The target is a polyketide cyclase from Alteromonadales.

Target sequence: MSIISQFYDALANDLSLTNIVSEDVTLYASEPVNELHGIDAIKQQYWKILSTSLYNIERRPFIEFDSIHNNHKWIAATGYLIGDFVNDLLGIPATKKPVYLRFTELVQLQNEKIVNYYIIIDFLDVMHQAGVNPLRKSLGHDGLIMPPTTMDGLNPIESYVEQSQQSEQLVLSMLEELGRFDGQSLASMQLENFWHPAFMWYGPAGIGMTRGISDFRKNHQGPFVFSFPDRVVDHKAAIIKKGNYVSTGGWPHMHGSHLAGGWLGLPPSGIKLELRVIDIWRRENNLLKENWVGIDIIHMCKQMGLDVFAMMKDAYHLR

Starting binder sequence: MTPRERYRRAQRKYDKAYAAFMAPRLDASDPNRPLTDRERELLAELDEASRAYMKALYEYERSLR

The predicted pose of the binder on its target:
Amino acid sequence: MSIISQFYDALANDLSLTNIVSEDVTLYASEPVNELHGIDAIKQQYWKILSTSLYNIERRPFIEFDSIHNNHKWIAATGYLIGDFVNDLLGIPATKKPVYLRFTELVQLQNEKIVNYYIIIDFLDVMHQAGVNPLRKSLGHDGLIMPPTTMDGLNPIESYVEQSQQSEQLVLSMLEELGRFDGQSLASMQLENFWHPAFMWYGPAGIGMTRGISDFRKNHQGPFVFSFPDRVVDHKAAIIKKGNYVSTGGWPHMHGSHLAGGWLGLPPSGIKLELRVIDIWRRENNLLKENWVGIDIIHMCKQMGLDVFAMMKDAYHLR
Amino acid sequence: MTPRERYRRAQRKYDKAYAAFMAPRLDASDPNRPLTDRERELLAELDEASRAYMKALYEYERSLR
Repeated sequence: MSIISQFYDALANDLSLTNIVSEDVTLYASEPVNELHGIDAIKQQYWKILSTSLYNIERRPFIEFDSIHNNHKWIAATGYLIGDFVNDLLGIPATKKPVYLRFTELVQLQNEKIVNYYIIIDFLDVMHQAGVNPLRKSLGHDGLIMPPTTMDGLNPIESYVEQSQQSEQLVLSMLEELGRFDGQSLASMQLENFWHPAFMWYGPAGIGMTRGISDFRKNHQGPFVFSFPDRVVDHKAAIIKKGNYVSTGGWPHMHGSHLAGGWLGLPPSGIKLELRVIDIWRRENNLLKENWVGIDIIHMCKQMGLDVFAMMKDAYHLR
Repeated sequence: MTPRERYRRAQRKYDKAYAAFMAPRLDASDPNRPLTDRERELLAELDEASRAYMKALYEYERSLR
């Protein structure tokens, strides 16, 4: 059992966390939880919120790996927190059915204990599972968050000495190319050099999933890049690699000014936004084949002056 | 009209203006060409629809607080 799974097991069974998390632990969670300091805050303002609403919570990652970044061990993971949705969660109406909280996380260890824990839980997707749709229908495709097709996302291996480094270099080169957008044509970013022609991009609720370069350009990249033409990544908490897998993110991470329309079907707000992102990629035959993407959509909307939880109140019965 | 009805109406006007201006520009044609007089008219219509949509969206959101 990984230390992250031990953390959730200890929370669920009211066991001691002293050998699992640092006394100085910080949780960097998605909106509305946000930043919490220390074990007591995490129990009261993160776990209690989940465990009051969901019974029998089980953590089910389909990717999980550890690596070293800046002399610290980090763990990247994505999958679902699964539970029985018995009481309303953050005002989201309970379904009395199973619910699947998609998570993407980066976790820093110090002295074999969790010290910094970045997690995006896709609460907008939970609203969708409850039949509540406060934002516009996504341009991408809903409901298709798949495990790696290779079924090797849990404790992937480095099959040869340079494999992890080659995977990281491919991602870094791709990210540099995305920064070369000429302000005019999406073709100026030569995605074909980095992405498999049928790659899967597993976006959050609000954006959805895309398949292949044309679908990705039309339904995510285009709206995003045109809406945020000054977008820049200026920080990351970590970048880690193992075998064919790479993960990066953590915040502060990326910012951009919302200067044009199309993204989320919204007009430009004119607001400078901070974006919370955690990415995991899988390399295959020296191209990126799958990308699991955590983006805190609710946090972006809040900065624009839109409270998605308030908008939920009128969205329940009108689809 | 309710705030929600005004929001939905403004959204539909915005969608029409957005499609009229932006759909051709998402193609990989000549990204550096100057706007024609017609395209400048469409952009002005999109800008007006965008402001109306933004206003209606904020009024709708505030009505739910």

All structures and binding outcomes here are computational predictions, and none comes from an assay.

## Design 1: N32F

The model output for N32F is improved binding to the target. Asn32, in the loop between the binder's two helices, only grazes target Gln184. Phe32 lies against target Phe181, Gly183, Gln184, Val225 and Phe226, a largely nonpolar patch that probably suits an aromatic ring better than a small amide. Nearby, binder Leu26 reaches target Pro223, Asp27 forms a salt bridge with target Lys218, and Ser29 makes a backbone hydrogen bond with target Leu186. This design becomes the reference, on which further substitutions are made.

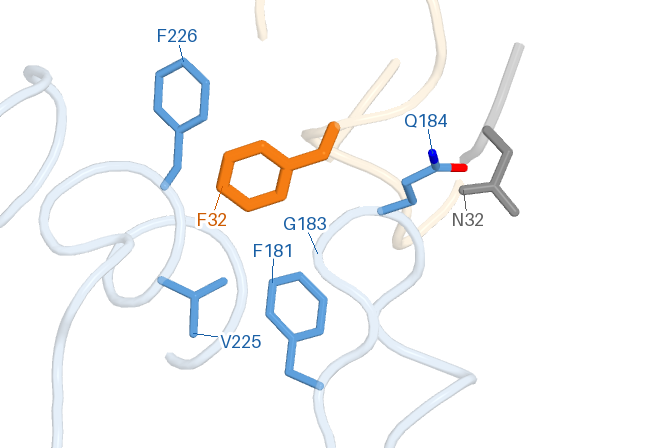
N32F, with the old side chain in gray, the new one in orange, and target Phe181, Gly183, Gln184, Val225 and Phe226 in blue. Only one of the repeated predictions is pictured each time, with dashes for its possible hydrogen bonds; some don't hold up in repeat predictions, and the text doesn't count them.

## Design 2: L57V/L64D

With L57V/L64D, predicted binding goes down sharply, and the model cannot place the binder reliably. In the reference's second helix, Leu57 rests on target Pro267 and Leu306, and Leu64 on target Ala310, Met311 and Asp314. Valine has less reach, while aspartate would put a negative charge beside Asp314. Either could be responsible, and neither is kept.

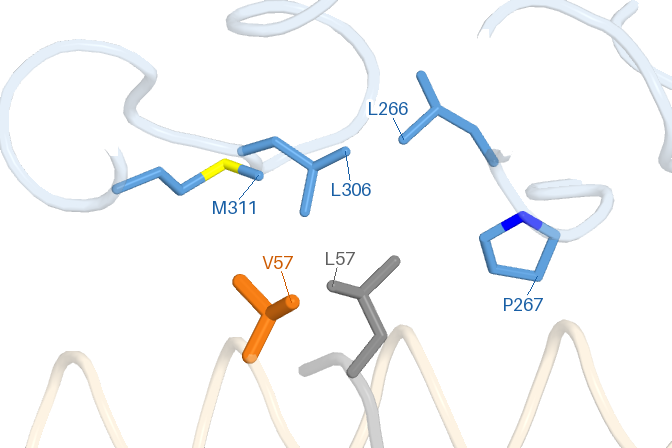
L57V beside target Leu266, Pro267, Leu306 and Met311.

## Design 3: F32N/E61M

When introduced into the reference, F32N/E61M is predicted to impair binding. Restoring Asn32 gives up the aromatic contacts and the neighboring gains of design 1. In the second helix, Met61 touches target Leu306, Asp307 and Met311, but lacks Glu61's hydrogen bond to the Asp307 backbone. Given design 1, losing the ring is a likely cause, though methionine's own effect is unresolved. The reference stands.

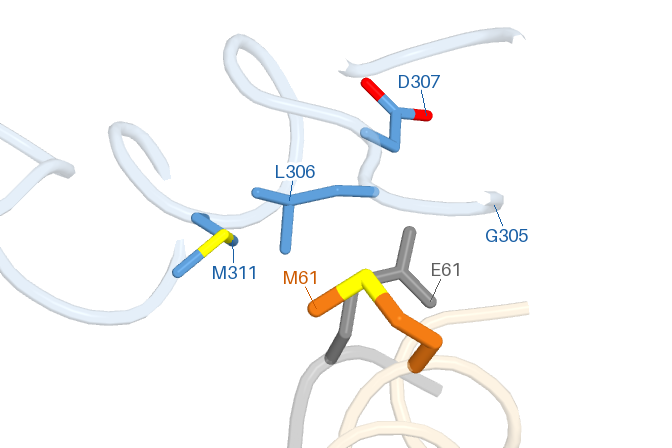
E61M beside target Gly305, Leu306, Asp307 and Met311.

## Design 4: L26A/F32K

For L26A/F32K, the model predicts greatly impaired binding and finds no dependable binding arrangement. Leu26, in the binder's first helix, covers target Gly222 and Pro223, which alanine may be too short to reach. Lys32 would bring a charge to the nonpolar patch held by the ring. Both plausibly hurt, and both are dropped.

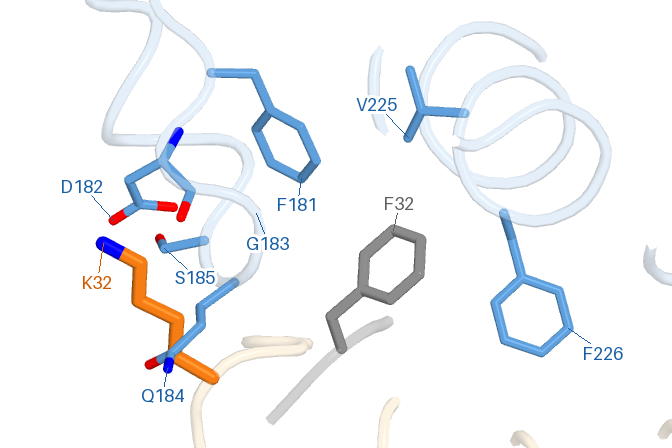
F32K laid onto the reference pose, near target Phe181, Gln184, Val225 and Phe226.

## Design 5: K13A/E61N

With K13A/E61N, predicted binding goes up. Binder position 13, in the first helix, has no lasting target contact as either residue. Asn61 keeps the contact with target Leu306 and the hydrogen bond to the Asp307 backbone, and adds target Met311, although binder Tyr58 loses its packing against target Met304 and Gly305.

A neutral amide can hydrogen bond here without setting one negative charge near another, as Glu61 and Asp307 do in the starting design. That may explain the gain, but an indirect effect of Ala13 remains possible. This is the new reference.

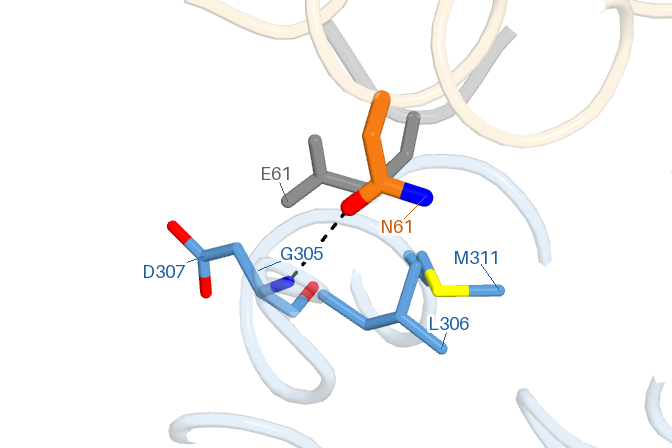
E61N beside target Gly305, Leu306, Asp307 and Met311.

## Design 6: F32M/Y53F

Introducing F32M/Y53F impairs binding in the prediction. Met32 retains most of the ring's partners but misses target Val225. In the second helix, Phe53 still lies against target Leu266 and Pro267, but without tyrosine's hydroxyl it loses the hydrogen bonds to target Arg136 and the Gly265 backbone. Binder Gln11 also leaves Arg136. Each substitution gives something up, so their shares are unclear. Neither is kept.

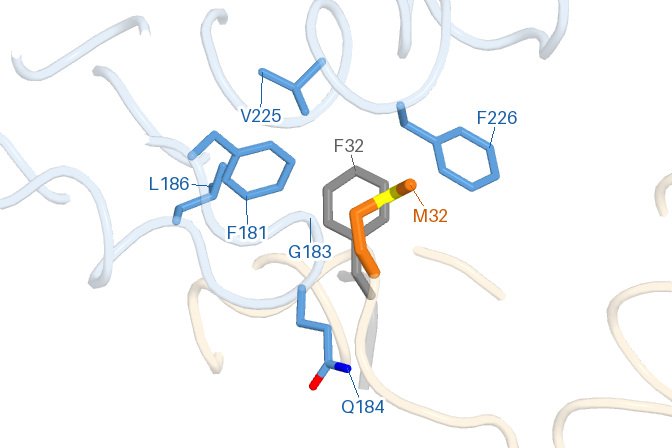
F32M among target Phe181, Gly183, Gln184, Val225 and Phe226.

## Design 7: R4N/S50W

The model output for R4N/S50W is severely impaired binding, with the binder's placement uncertain. Arg4, early in the first helix, forms a salt bridge with target Asp314 and touches Leu318, and asparagine has neither its charge nor its length. Ser50, in the second helix, sits against target Pro268, where tryptophan may be too bulky. The reference is unchanged.

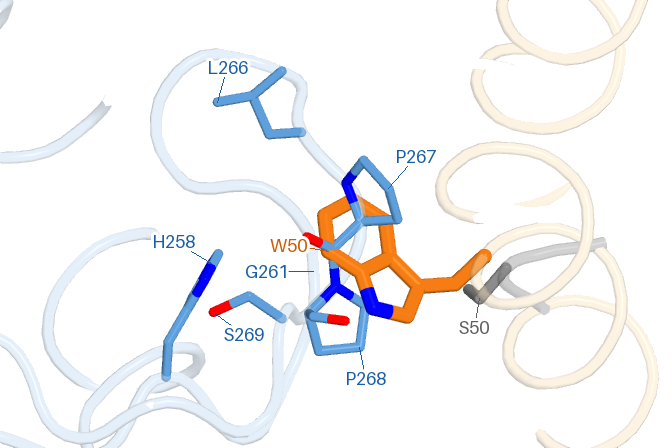
S50W laid onto the reference pose, near target Leu266, Pro267, Pro268 and Ser269.

## Design 8: F32L/N61K

With F32L/N61K, predicted binding falls steeply, and no trustworthy complex emerges. Leu32 is nonpolar but lacks the flat face that Phe32 offers the target's Phe181 and Phe226 patch. Lys61 might seem a good partner for target Asp307, but Asn61 bonds to that residue's backbone, and a longer, charged side chain may not fit the same way. The two effects cannot be separated, and both substitutions are discarded.

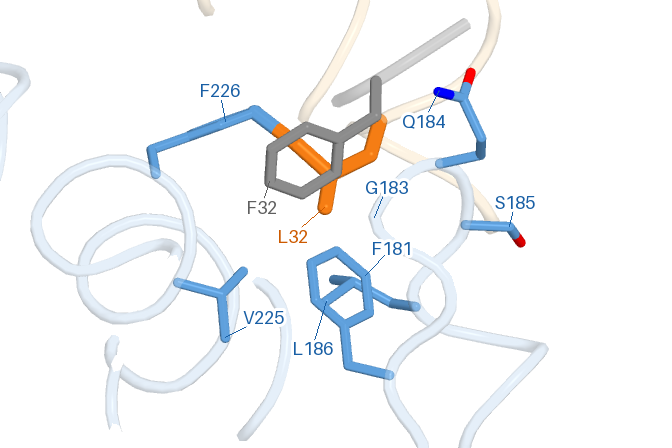
F32L among target Phe181, Gly183, Gln184, Val225 and Phe226.

## Design 9: Y14S/D30E

In this binder, Y14S/D30E is predicted to impair binding greatly, leaving no credible docking. Tyr14, in the first helix, hydrogen bonds to the backbone of target Gly262. Serine keeps a hydroxyl but loses the ring and its reach. Loop residue Asp30 only brushes target Gln184 and Ser185, so Ser14 is the more obvious suspect, though Glu30 could disturb the binder's loop. Neither is kept.

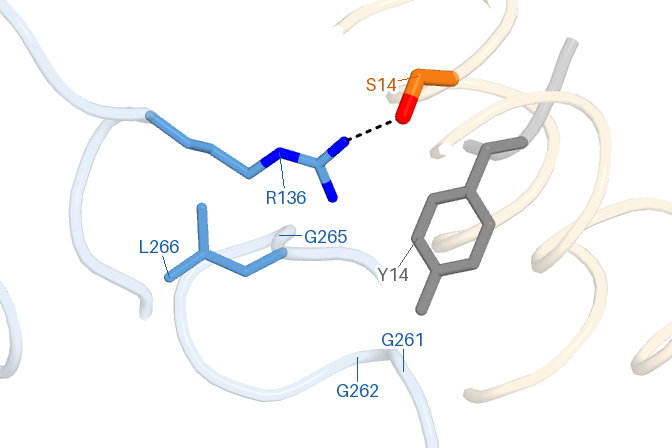
Y14S near target Arg136, Gly261, Gly262, Gly265 and Leu266.

## Design 10: M54V

For M54V, the model predicts impaired binding. Met54, in the second helix, spans target Pro267 and Ser269, whereas Val54 reaches only Pro267. Binder Tyr53 loses its hydrogen bond to target Arg136, and Phe32 its backbone bond to target Gln184, despite new contacts from binder Tyr7 and Tyr14. A short, branched side chain seems to fit this site poorly. Met54 stays.

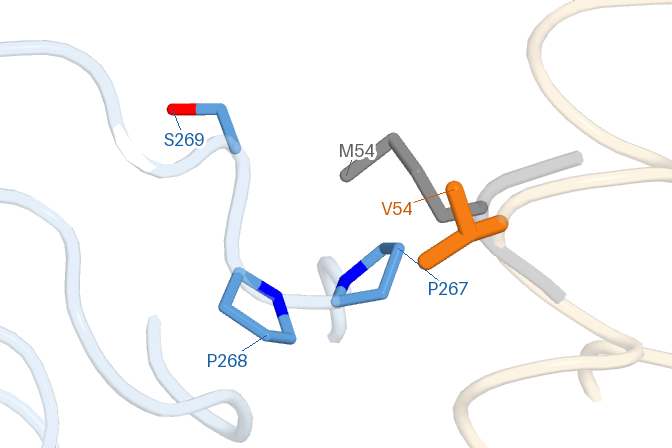
M54V beside target Pro267, Pro268 and Ser269.

## Design 11: M54F

With M54F, predicted binding goes down a long way. Phe54 touches target Pro267 and Ser269 just as methionine does, and binder Tyr53 again loses its bond to target Arg136. These contacts do not explain so large a drop. With valine also disfavored, the site may prefer a slender, flexible chain. The reference stands.

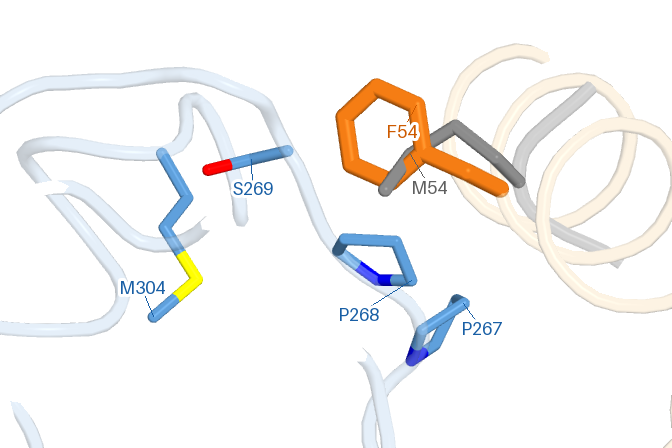
M54F beside target Pro267, Pro268, Ser269 and Met304.

## Design 12: Y14F/M54K

When introduced together, Y14F/M54K is predicted to improve binding. Phe14 gives up the hydrogen bond to target Gly262 and instead lies against Gly261 and Gly262, whose lack of side chains lets a ring come close. Lys54 keeps methionine's contacts with target Pro267 and Ser269 and adds a hydrogen bond to the Ser269 backbone. Binder Tyr58 regains its packing against target Met304 and Gly305, while Asn61 leaves target Met311. The credit belongs to the pair, which is carried forward in the new reference.

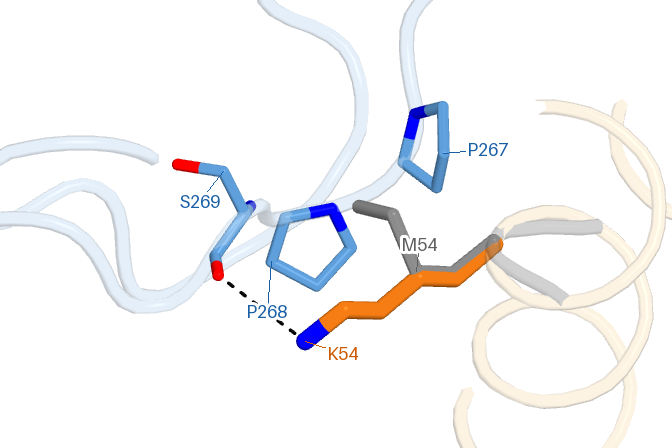
M54K beside target Pro267, Pro268 and Ser269.

## Design 13: M22G/Y53M

The model output for M22G/Y53M is strongly impaired binding. Met22, in the first helix, rests on target Phe226, which Gly22 hardly reaches, and glycine also tends to loosen helices. Met53 still touches target Leu266 and Pro267 but loses both of tyrosine's hydrogen bonds. The binder shifts: its Tyr7 and Gln11 meet target Gly265, while its Arg4, Tyr18 and Phe21 lose their contacts with target Asp314, Gly262 and Phe226, respectively. Either substitution could drive this, and both are dropped.

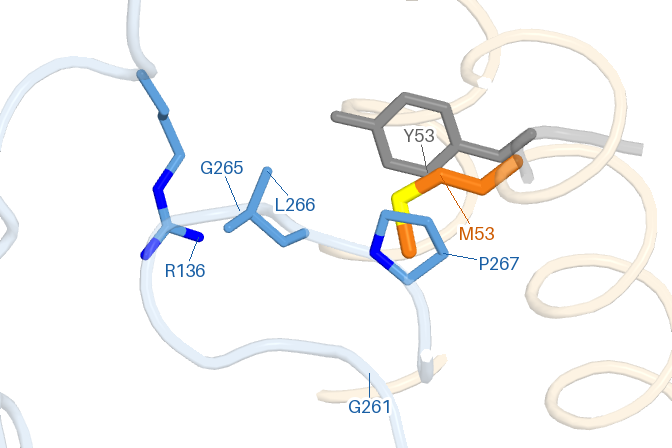
Y53M near target Arg136, Gly265, Leu266 and Pro267.

## Design 14: K54L

With K54L, predicted binding drops sharply. Leu54 touches target Pro267, Pro268 and Ser269 but cannot hydrogen bond to the Ser269 backbone as lysine does. Binder Tyr58 also loses its packing against target Met304 and Gly305. This single substitution shows that the residue at 54 matters. Across all five residues tried, the site appears to prefer a long, unbranched chain, perhaps helped by a hydrogen-bonding tip. Lys54 stays.

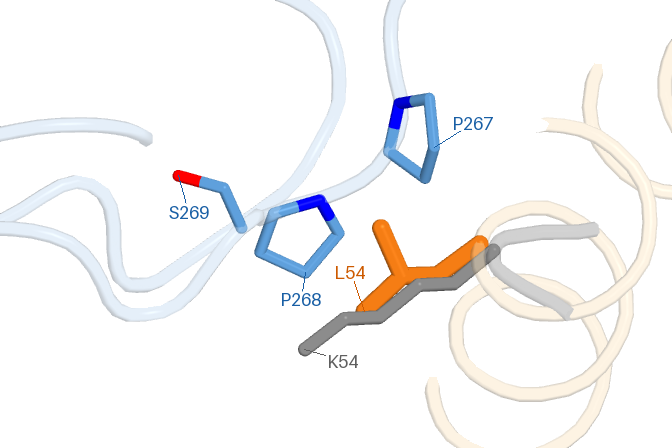
K54L beside target Pro267, Pro268 and Ser269.

## What the target wants

The best design overall is design 12, which carries K13A/Y14F/N32F/M54K/E61N and is predicted to bind far better than the starting binder.

Final binder sequence: MTPRERYRRAQRAFDKAYAAFMAPRLDASDPFRPLTDRERELLAELDEASRAYKKALYEYNRSLR

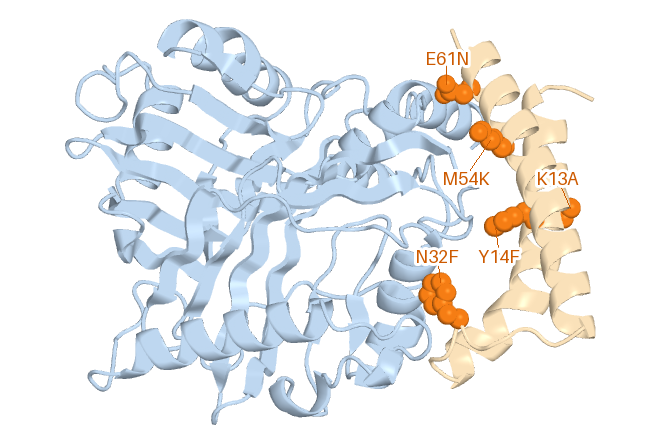
The final complex, with the target in pale blue, the binder in pale orange, and side chains that differ from the start as orange spheres.

The predictions most clearly favor two choices, each supported by single substitutions. One is phenylalanine at binder position 32, against target Phe181, Val225 and Phe226. The other is a long, unbranched side chain at 54, against target Pro267 and Ser269, with lysine also able to bond to the backbone.

Paired substitutions give less certain support to a ring at binder position 14 over target Gly261 and Gly262, Tyr53 bonding to target Arg136 and Gly265, and a neutral amide at 61 beside target Asp307. They also suggest keeping binder Met22, Leu26, Leu57 and Leu64 for nonpolar contact, and Arg4 for its salt bridge to target Asp314. Binder Asp15 and Asp27 pair with target Arg136 and Lys218, though neither is varied here.

The predictions disfavor valine, leucine or phenylalanine at 54, and every design that replaces Phe32. More tentatively, they argue against shrinking the nonpolar anchors, removing the Tyr53 hydroxyl, adding bulk at 50, or placing an acid at 64 beside target Asp314.